Side-chain choices for a minibinder against a DUF1508 protein

The binder covers a mixed surface on the DUF1508 domain-containing protein from Pecentumvirus: several strands, a loop carrying a proline and a tyrosine, and a helical face with both nonpolar and basic side chains. All structures and outcomes here come from computation, and none has been measured.

Target sequence: MTKTDIILKKGKVNLVHTGGTFEASGYTFEYAGFSLFVSKLNNRWSVSEVSTGRELGPYSVSTRKEAIDRVCRLIVNHKQTVQKAVDKAEKI

Starting minibinder, 94 residues: MRVTREQAEEVLRLIDEFERIREEAERTGEVSPEFREVVKRLFELIAKILGVPLSEIDSPGNDPKWMYLAFMEGYDVLKDNPLFAEVEAEHRRQ

The two are predicted to dock like this:
């Protein structure tokens, strides 16, 4: 994965949690055909998929770079599984 | 990331439990209490090994395919650890 190909744009996205949805501020980006959103919550970074508002991975990390790197690795290694999960999930 | 042999063995035992019940959860779209407990224990142990907290956003919820993606993220990182890889190879020979 090459981070230099990723362009971050400031934005707000609605994210899903157990109690409903909430709006978060962060950065949207595109990778491998997915619309993604990296945000900081409680001083930790994580990445979500924009159309579903769902987090790709349950592990928040201390840097934005590591959060992006982990999700990109997940997508590179498991693209079809990620695509099926996004296609099947309820859209927000 | 530091992993002990004991931690690696427990993760692998939990992965076996996770895989045995995952197919049923994906087929039905329902997450049994048993599956949810295995997932909770597995994610908590992986998070401890990685030295990071679990996210406060419970995004997987009742979606077994999303829970599988969450597992895959952590496992991909664990596989880079030489001790974990050694223990995994031993585990699979059993």
């Amino acid at each position: 994965m090459t981070k230099t190909d990723i362009i971050l744009k400031k934005g707000k996205v609605n994210l899903v949690h157990t109690g409903g949805t909430f709006e978060a501020s962060g950065y949207t980006f595109e990778y491998a055909g997915f619309s993604l959103f990296v945000s900081k919550l409680n001083n930790r970074w994580s990445v979500s998929e924009v159309s579903t508002g769902r987090e790709l991975g349950p592990y928040s990390v201390s840097t934005r770079k590591e959060a992006i790197d982990r999700v990109c690795r997940l997508i590179v290694n498991h693209k079809q599984t990620v695509q099926k999960a996004v296609d099947k999930a309820e859209k927000i | 990331m530091r992993v002990t042999r004991e931690q690696a063995e427990e993760v692998l035992r939990l992965i076996d439990e996770f895989e045995r019940i995952r197919e049923e959860a994906e087929r039905t779209g329902e997450v049994s209490p048993e599956f949810r407990e295995v997932v909770k224990r597995l994610f908590e142990l992986i998070a401890k090994i990685l030295g990071v907290p679990l996210s406060e956003i419970d995004s997987p919820g009742n979606d077994p395919k999303w829970m599988y993606l969450a597992f895959m993220e952590g496992y991909d990182v664990l596989k880079d650890n030489p001790l974990f890889a050694e223990v995994e190879a031993e585990h699979r020979r059993q």

The binder's second helix rests on target Tyr59, the loop that follows runs past target Pro58 to the strands, and the third helix lies along the helical face. Each variant makes one mutation in the binder and is compared with the current lead, the best design up to that point.

Ala70Ile enlarges a third-helix residue that rests against target Pro58. With this mutation, binding is predicted to be poorer. No reliable arrangement of the complex emerges, so it is only an inference that the branched side chain lacks room.

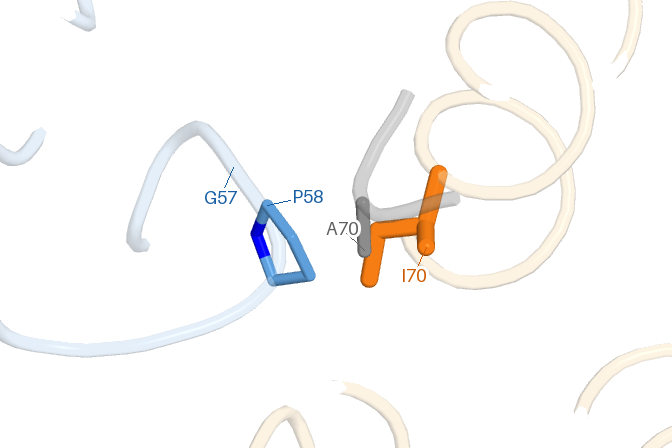
Ala70Ile beside target Gly57 and Pro58, with the old side chain gray, the new one orange and target residues blue. Dashes in these pictures mark polar contacts in a single prediction; only those that persist from model to model count as bonds in the text.

Glu73Asp shortens an acidic side chain that touches target Gly57. The binder is predicted to bind about as well as before, and the lead is unchanged. Aspartate keeps that contact and forms a salt bridge with target Arg70, perhaps offset by the loss of the hydrogen bond from binder Asp58 to target Thr18.

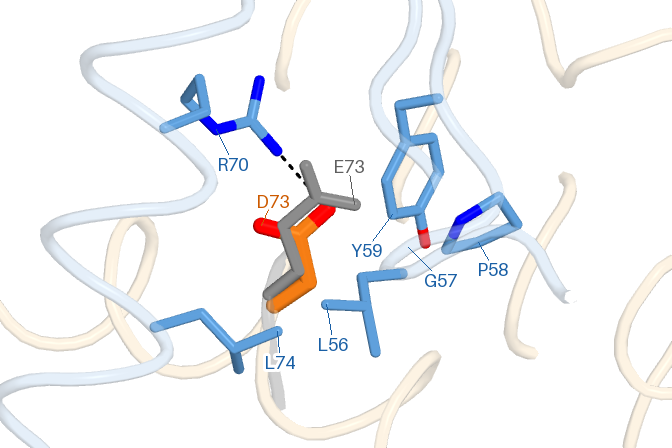
Glu73Asp with target Gly57, Tyr59, Arg70 and Leu74.

Asp58Asn removes the charge from the loop residue that hydrogen-bonds to target Thr18. Relative to the current lead, it is expected to bind about the same, and it is not kept. Asparagine lies against target Glu55 instead, while binder Pro53 and Leu54 lose some packing. The Thr18 bond appears dispensable.

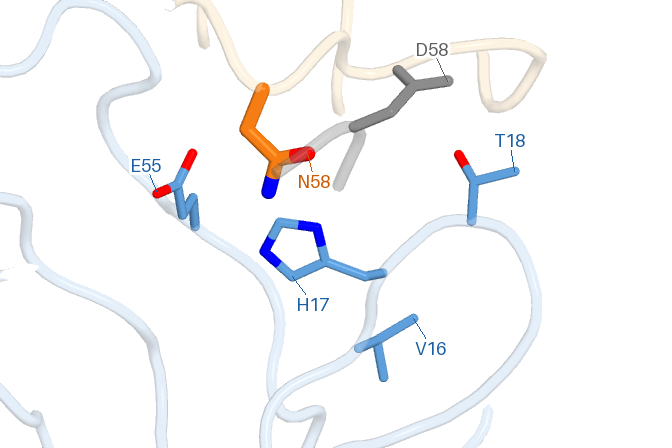
Asp58Asn near target His17, Thr18 and Glu55.

Trp66Val replaces a large ring system that spans target Thr52, Arg54, Leu56, Ala85, Val86 and Ala89. In short, the prediction is much worse. The variant cannot be placed on the target with confidence, and valine is probably too small to bridge the same patch.

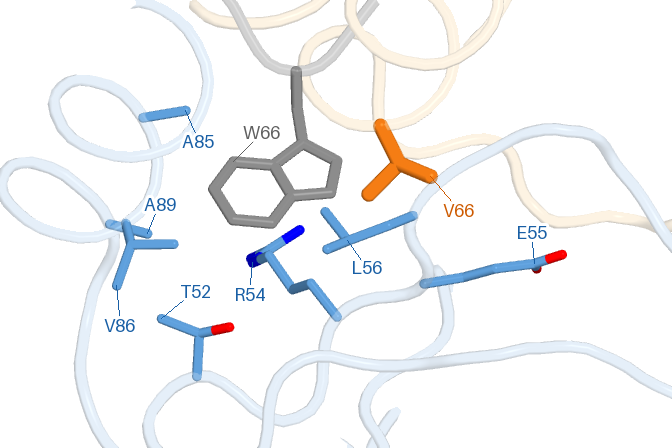
Trp66Val amid target Arg54, Leu56, Ala85, Val86 and Ala89.

Pro60Asp changes a loop residue that only grazes target Arg54. In this variant, modelled recognition of the target roughly equals that of the current lead, which stays. Asp60 gains a backbone hydrogen bond to target Arg54 as binder Ser59 loses its own, which looks like an even trade.

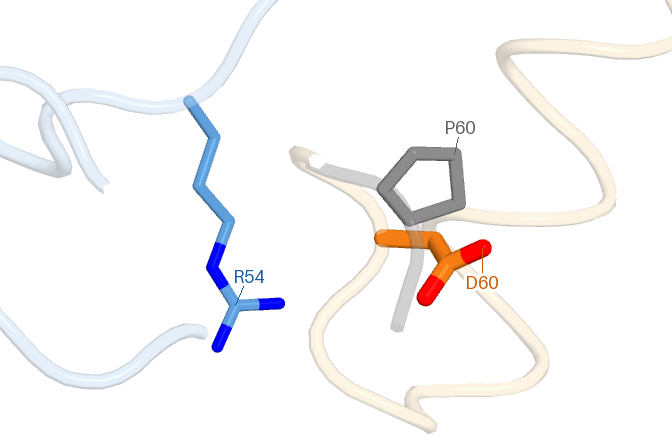
Pro60Asp next to target Arg54.

Ile57Arg puts a long, positively charged side chain where isoleucine contacts target His17, Phe22, Leu41 and Glu55. The result is a gain in predicted affinity, and this variant becomes the current lead. Arginine lies against target Leu15, Phe22 and Glu55, hydrogen-bonds to target Ser48 and the backbones of Val16 and Gly53, and forms a salt bridge with Glu55. The site seems to suit a nonpolar stem ending in hydrogen-bond donors, which reach polar groups that isoleucine cannot engage.

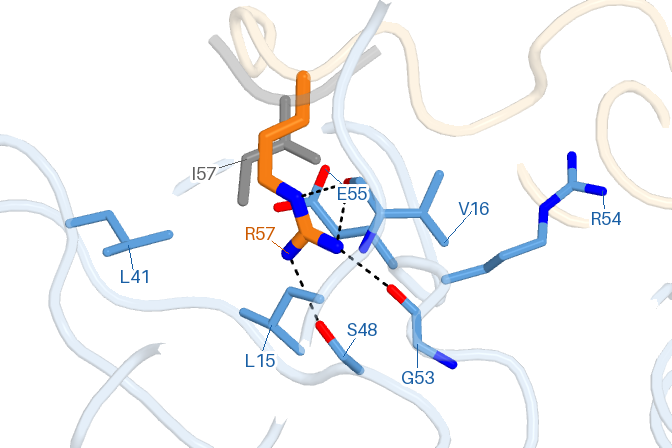
Ile57Arg among target Leu15, Val16, Ser48, Gly53 and Glu55.

Phe43Lys replaces a second-helix ring that lightly brushes target Pro58 and Tyr59. Once it is made, binding is predicted to be far better, so Lys43 joins Arg57 in the current lead. Lys43 makes a backbone hydrogen bond to target Tyr59, and binder Lys65, Tyr68 and Leu69 gain contacts with target Thr81, His78 and Leu74, respectively, though a few contacts elsewhere disappear. A backbone bond does not require lysine, so the benefit may come from a shift in how the whole binder sits.

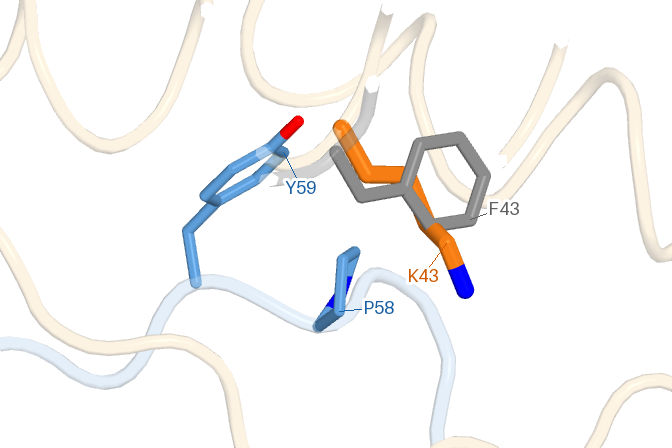
Phe43Lys beside target Pro58 and Tyr59.

Asp80Arg reverses the charge of a residue that forms a salt bridge with target Arg73. The change makes the binder a weaker partner in the prediction, and it is dropped. The new arginine sits close to that same target arginine, so repulsion probably replaces attraction.

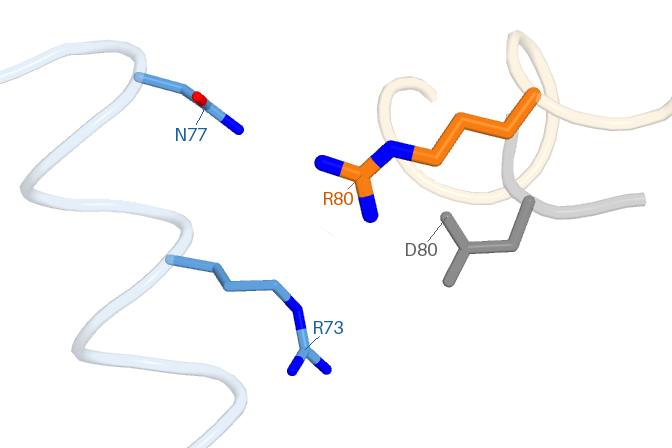
Asp80Arg with target Arg73 and Asn77.

Ile46Trp enlarges a second-helix residue that leans on target Tyr59. Compared with the current lead, it is expected to bind far worse. Tryptophan still touches the tyrosine, but the third helix rearranges its contacts, with binder Trp66 leaving target Ala89 and binder Tyr68 no longer resting on target His78. The extra bulk may disturb the seating of the helices.

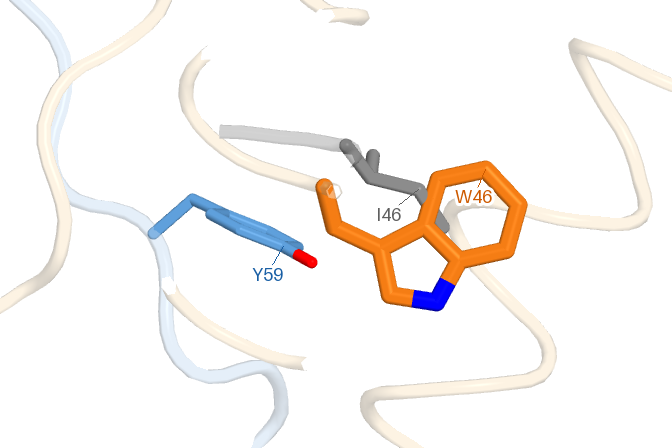
Ile46Trp beside target Tyr59.

Ala47Glu brings length and charge to another residue lying against target Tyr59. The computed verdict is much worse. Glutamate hardly touches the tyrosine, which suggests that a small nonpolar group fits here better than a carboxylate that needs to stay hydrated.

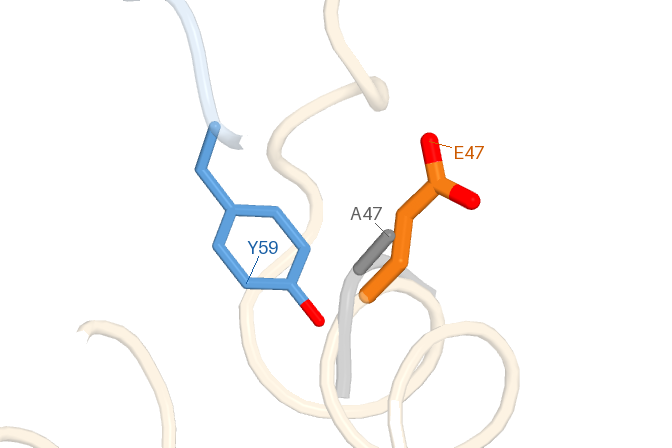
Ala47Glu next to target Tyr59.

Leu50Ala trims a second-helix residue that, in the current lead, only skims target Arg70. Predicted recognition of the target is far poorer in this variant. Alanine makes no lasting contact, binder Lys43 and Ile46 lose interactions with target Tyr59, and binder Leu54 comes off target Pro58. Leucine may therefore matter mainly as a support for its neighbours.

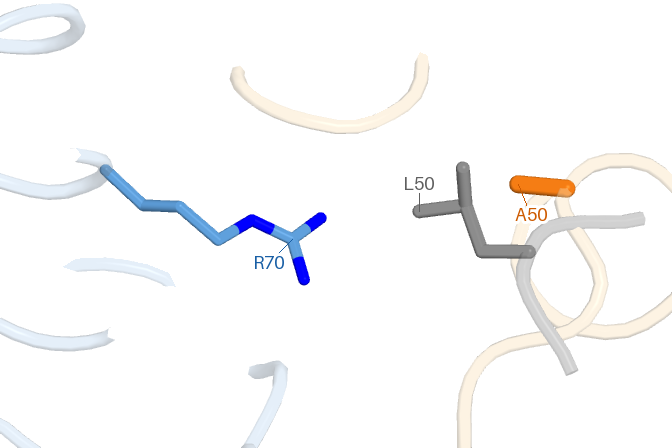
Leu50Ala with target Arg70.

Val77Gln makes a third-helix residue that touches target Arg70 longer and more polar. Predicted affinity is about level, and the current lead stands. Glutamine keeps the same contact, so valine's particular shape does not seem necessary.

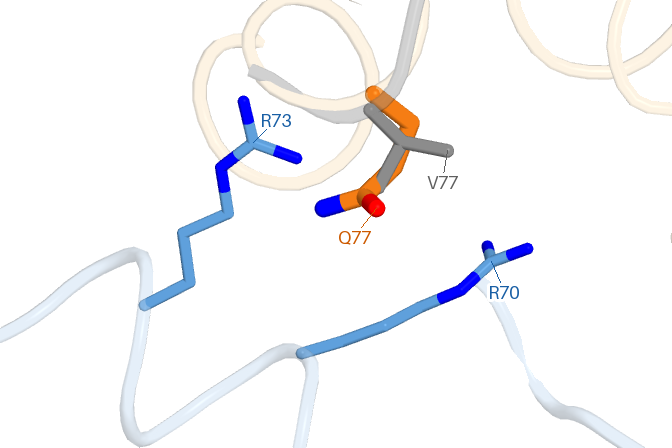
Val77Gln near target Arg70 and Arg73.

Leu54Pro alters a loop residue nestled against target Pro58 and Tyr59. If this mutation is made, binding is expected to be far poorer. The new proline keeps only the tyrosine contact, and neighbouring binder Pro53 loses its main-chain hydrogen bond with target Ser60. A second consecutive proline probably restricts the loop's ability to pair with the target backbone.

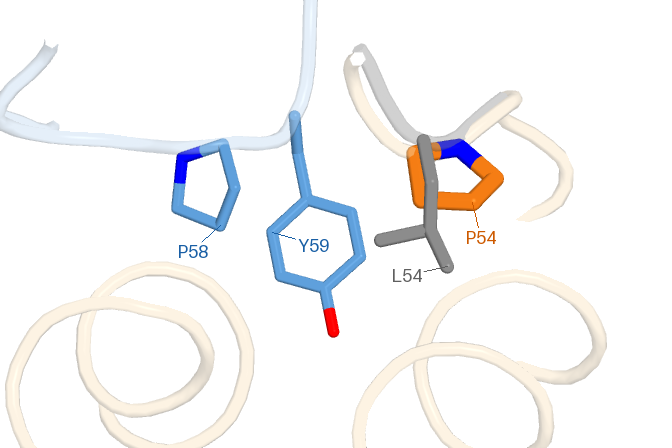
Leu54Pro beside target Pro58 and Tyr59.

Phe71Val shrinks a third-helix residue that has only a glancing contact with target Tyr59. The mutation is predicted to make the binder bind better, and it enters the current lead alongside Lys43 and Arg57. Valine's own contact is just as faint. Elsewhere, binder Pro53 and Glu56 gain hydrogen bonds to target Ser60 and Asn42, while binder Lys43 loses its bond to target Tyr59. Direct contacts do not explain the gain, although a smaller side chain might let the loop settle differently.

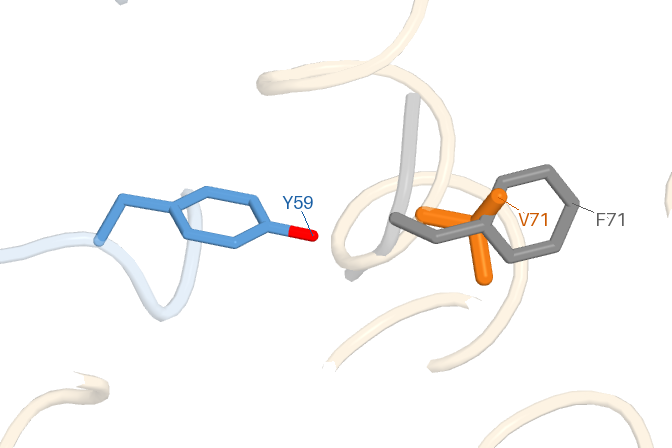
Phe71Val with target Tyr59.

Pro53Val changes a loop residue that rests on target Arg44 and hydrogen-bonds through its backbone to target Ser60. Against the current lead, its modelled binding is worse. Valine retains the Arg44 contact and the main-chain pairing, but the additional bond to Ser60 goes, and binder Leu50 leaves target Tyr59. Proline's rigidity may hold a useful loop shape at this position.

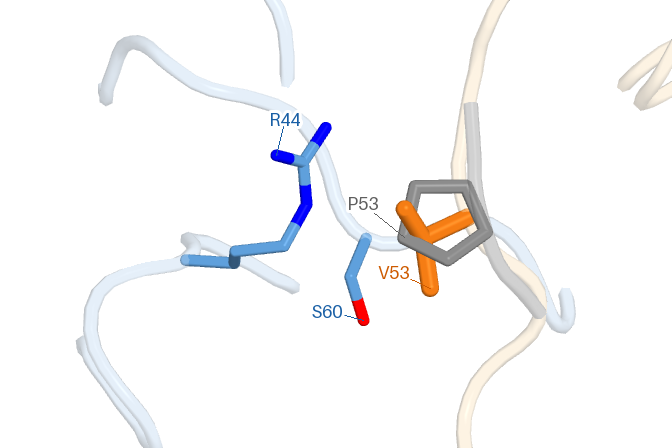
Pro53Val near target Arg44 and Ser60.

Val52Glu puts an acid in place of a loop residue that touches target Tyr59. In a word, the prediction is neutral, and the mutation is not carried forward. Glutamate forms a salt bridge with target Arg70, which may compensate for the Tyr59 packing lost both here and at binder Leu50.

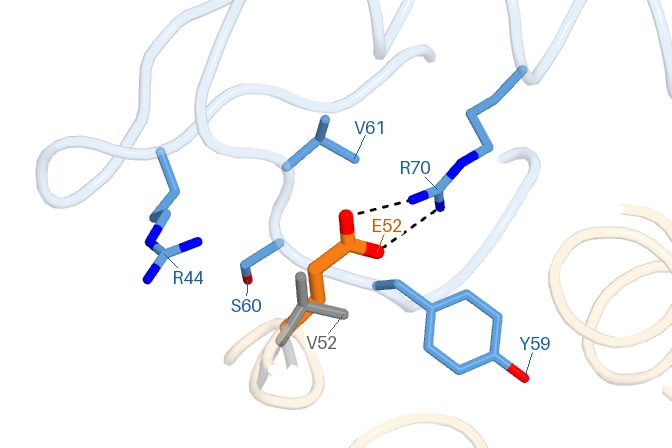
Val52Glu with target Arg44, Tyr59, Ser60 and Arg70.

Lys43Phe restores the starting residue where lysine now lies against target Pro58. Computed recognition is far poorer than in the current lead, so lysine stays. The ring contacts both target Pro58 and Tyr59, yet binder Pro53 and Glu56 lose their hydrogen bonds to target Ser60 and Asn42. As in the opposite swap, this position seems to act through the fit of the rest of the binder.

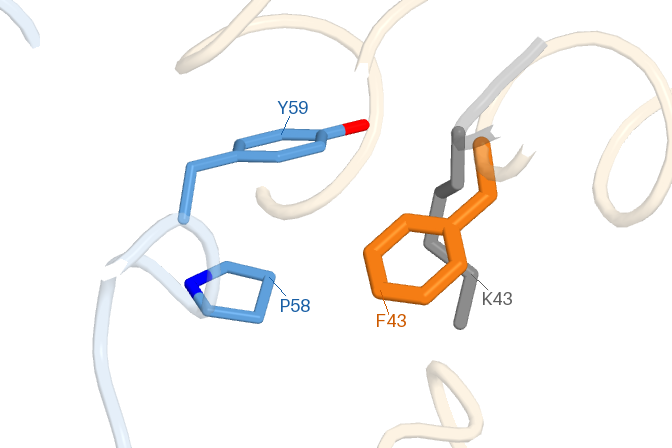
Lys43Phe beside target Pro58 and Tyr59.

Glu73Ile removes the charge from a residue that now touches target Gly57, Tyr59 and Leu74 and hydrogen-bonds to the Tyr59 backbone. Predicted affinity is on a par with the current lead, which is retained. Isoleucine extends the packing to target Arg70 and Val71, plausibly balancing hydrogen bonds lost here and in the binder's loop.

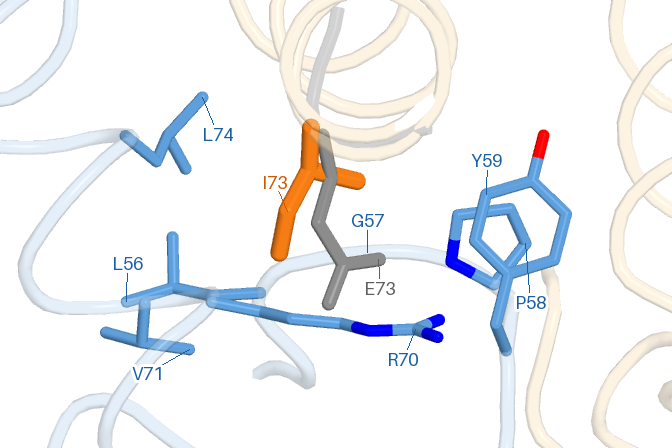
Glu73Ile among target Gly57, Tyr59, Arg70, Val71 and Leu74.

The best design of the series carries Phe43Lys, Ile57Arg and Phe71Val. Its interface is modelled with confidence, and its predicted binding is far better than that of the starting design.

Final sequence: MRVTREQAEEVLRLIDEFERIREEAERTGEVSPEFREVVKRLKELIAKILGVPLSERDSPGNDPKWMYLAVMEGYDVLKDNPLFAEVEAEHRRQ

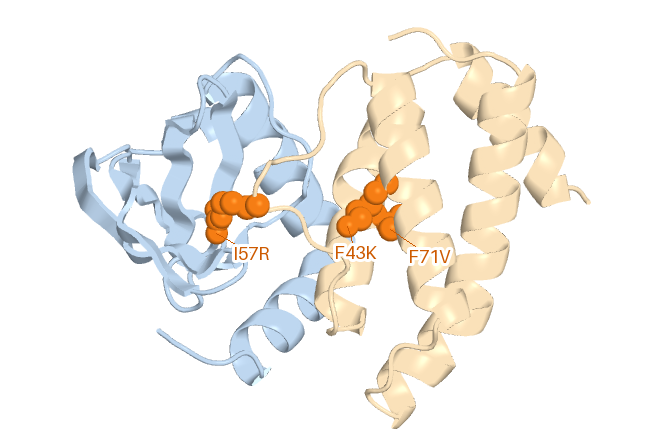
The whole final complex, with the target pale blue, the binder pale orange, and binder Lys43, Arg57 and Val71 as orange spheres.

The predictions favor a binder that surrounds target Pro58 and Tyr59 with small to medium nonpolar side chains: binder Ile46, Ala47, Leu50, Leu54 and Ala70. Beside them, binder Pro53 and Ser55 pair with the target backbone. Binder position 57 does better with arginine, which reaches the polar groups around target Ser48 and Glu55. On the third helix, the predictions favor a large aromatic at position 66 and an acid at position 80, opposite target Arg73. At the edge of the interface, binder Lys43 and Val71 are both preferred to phenylalanine, apparently for indirect reasons.

Binder positions 52, 58, 60, 73 and 77 tolerate the substitutions tried, and a new salt bridge to target Arg70 brings no net predicted gain. The changes to avoid in the binder, according to the predictions, are added bulk at 46 or 70, glutamate at 47, smaller side chains at 50 or 66, a positive charge at 80, and either removing the proline at 53 or adding one at 54.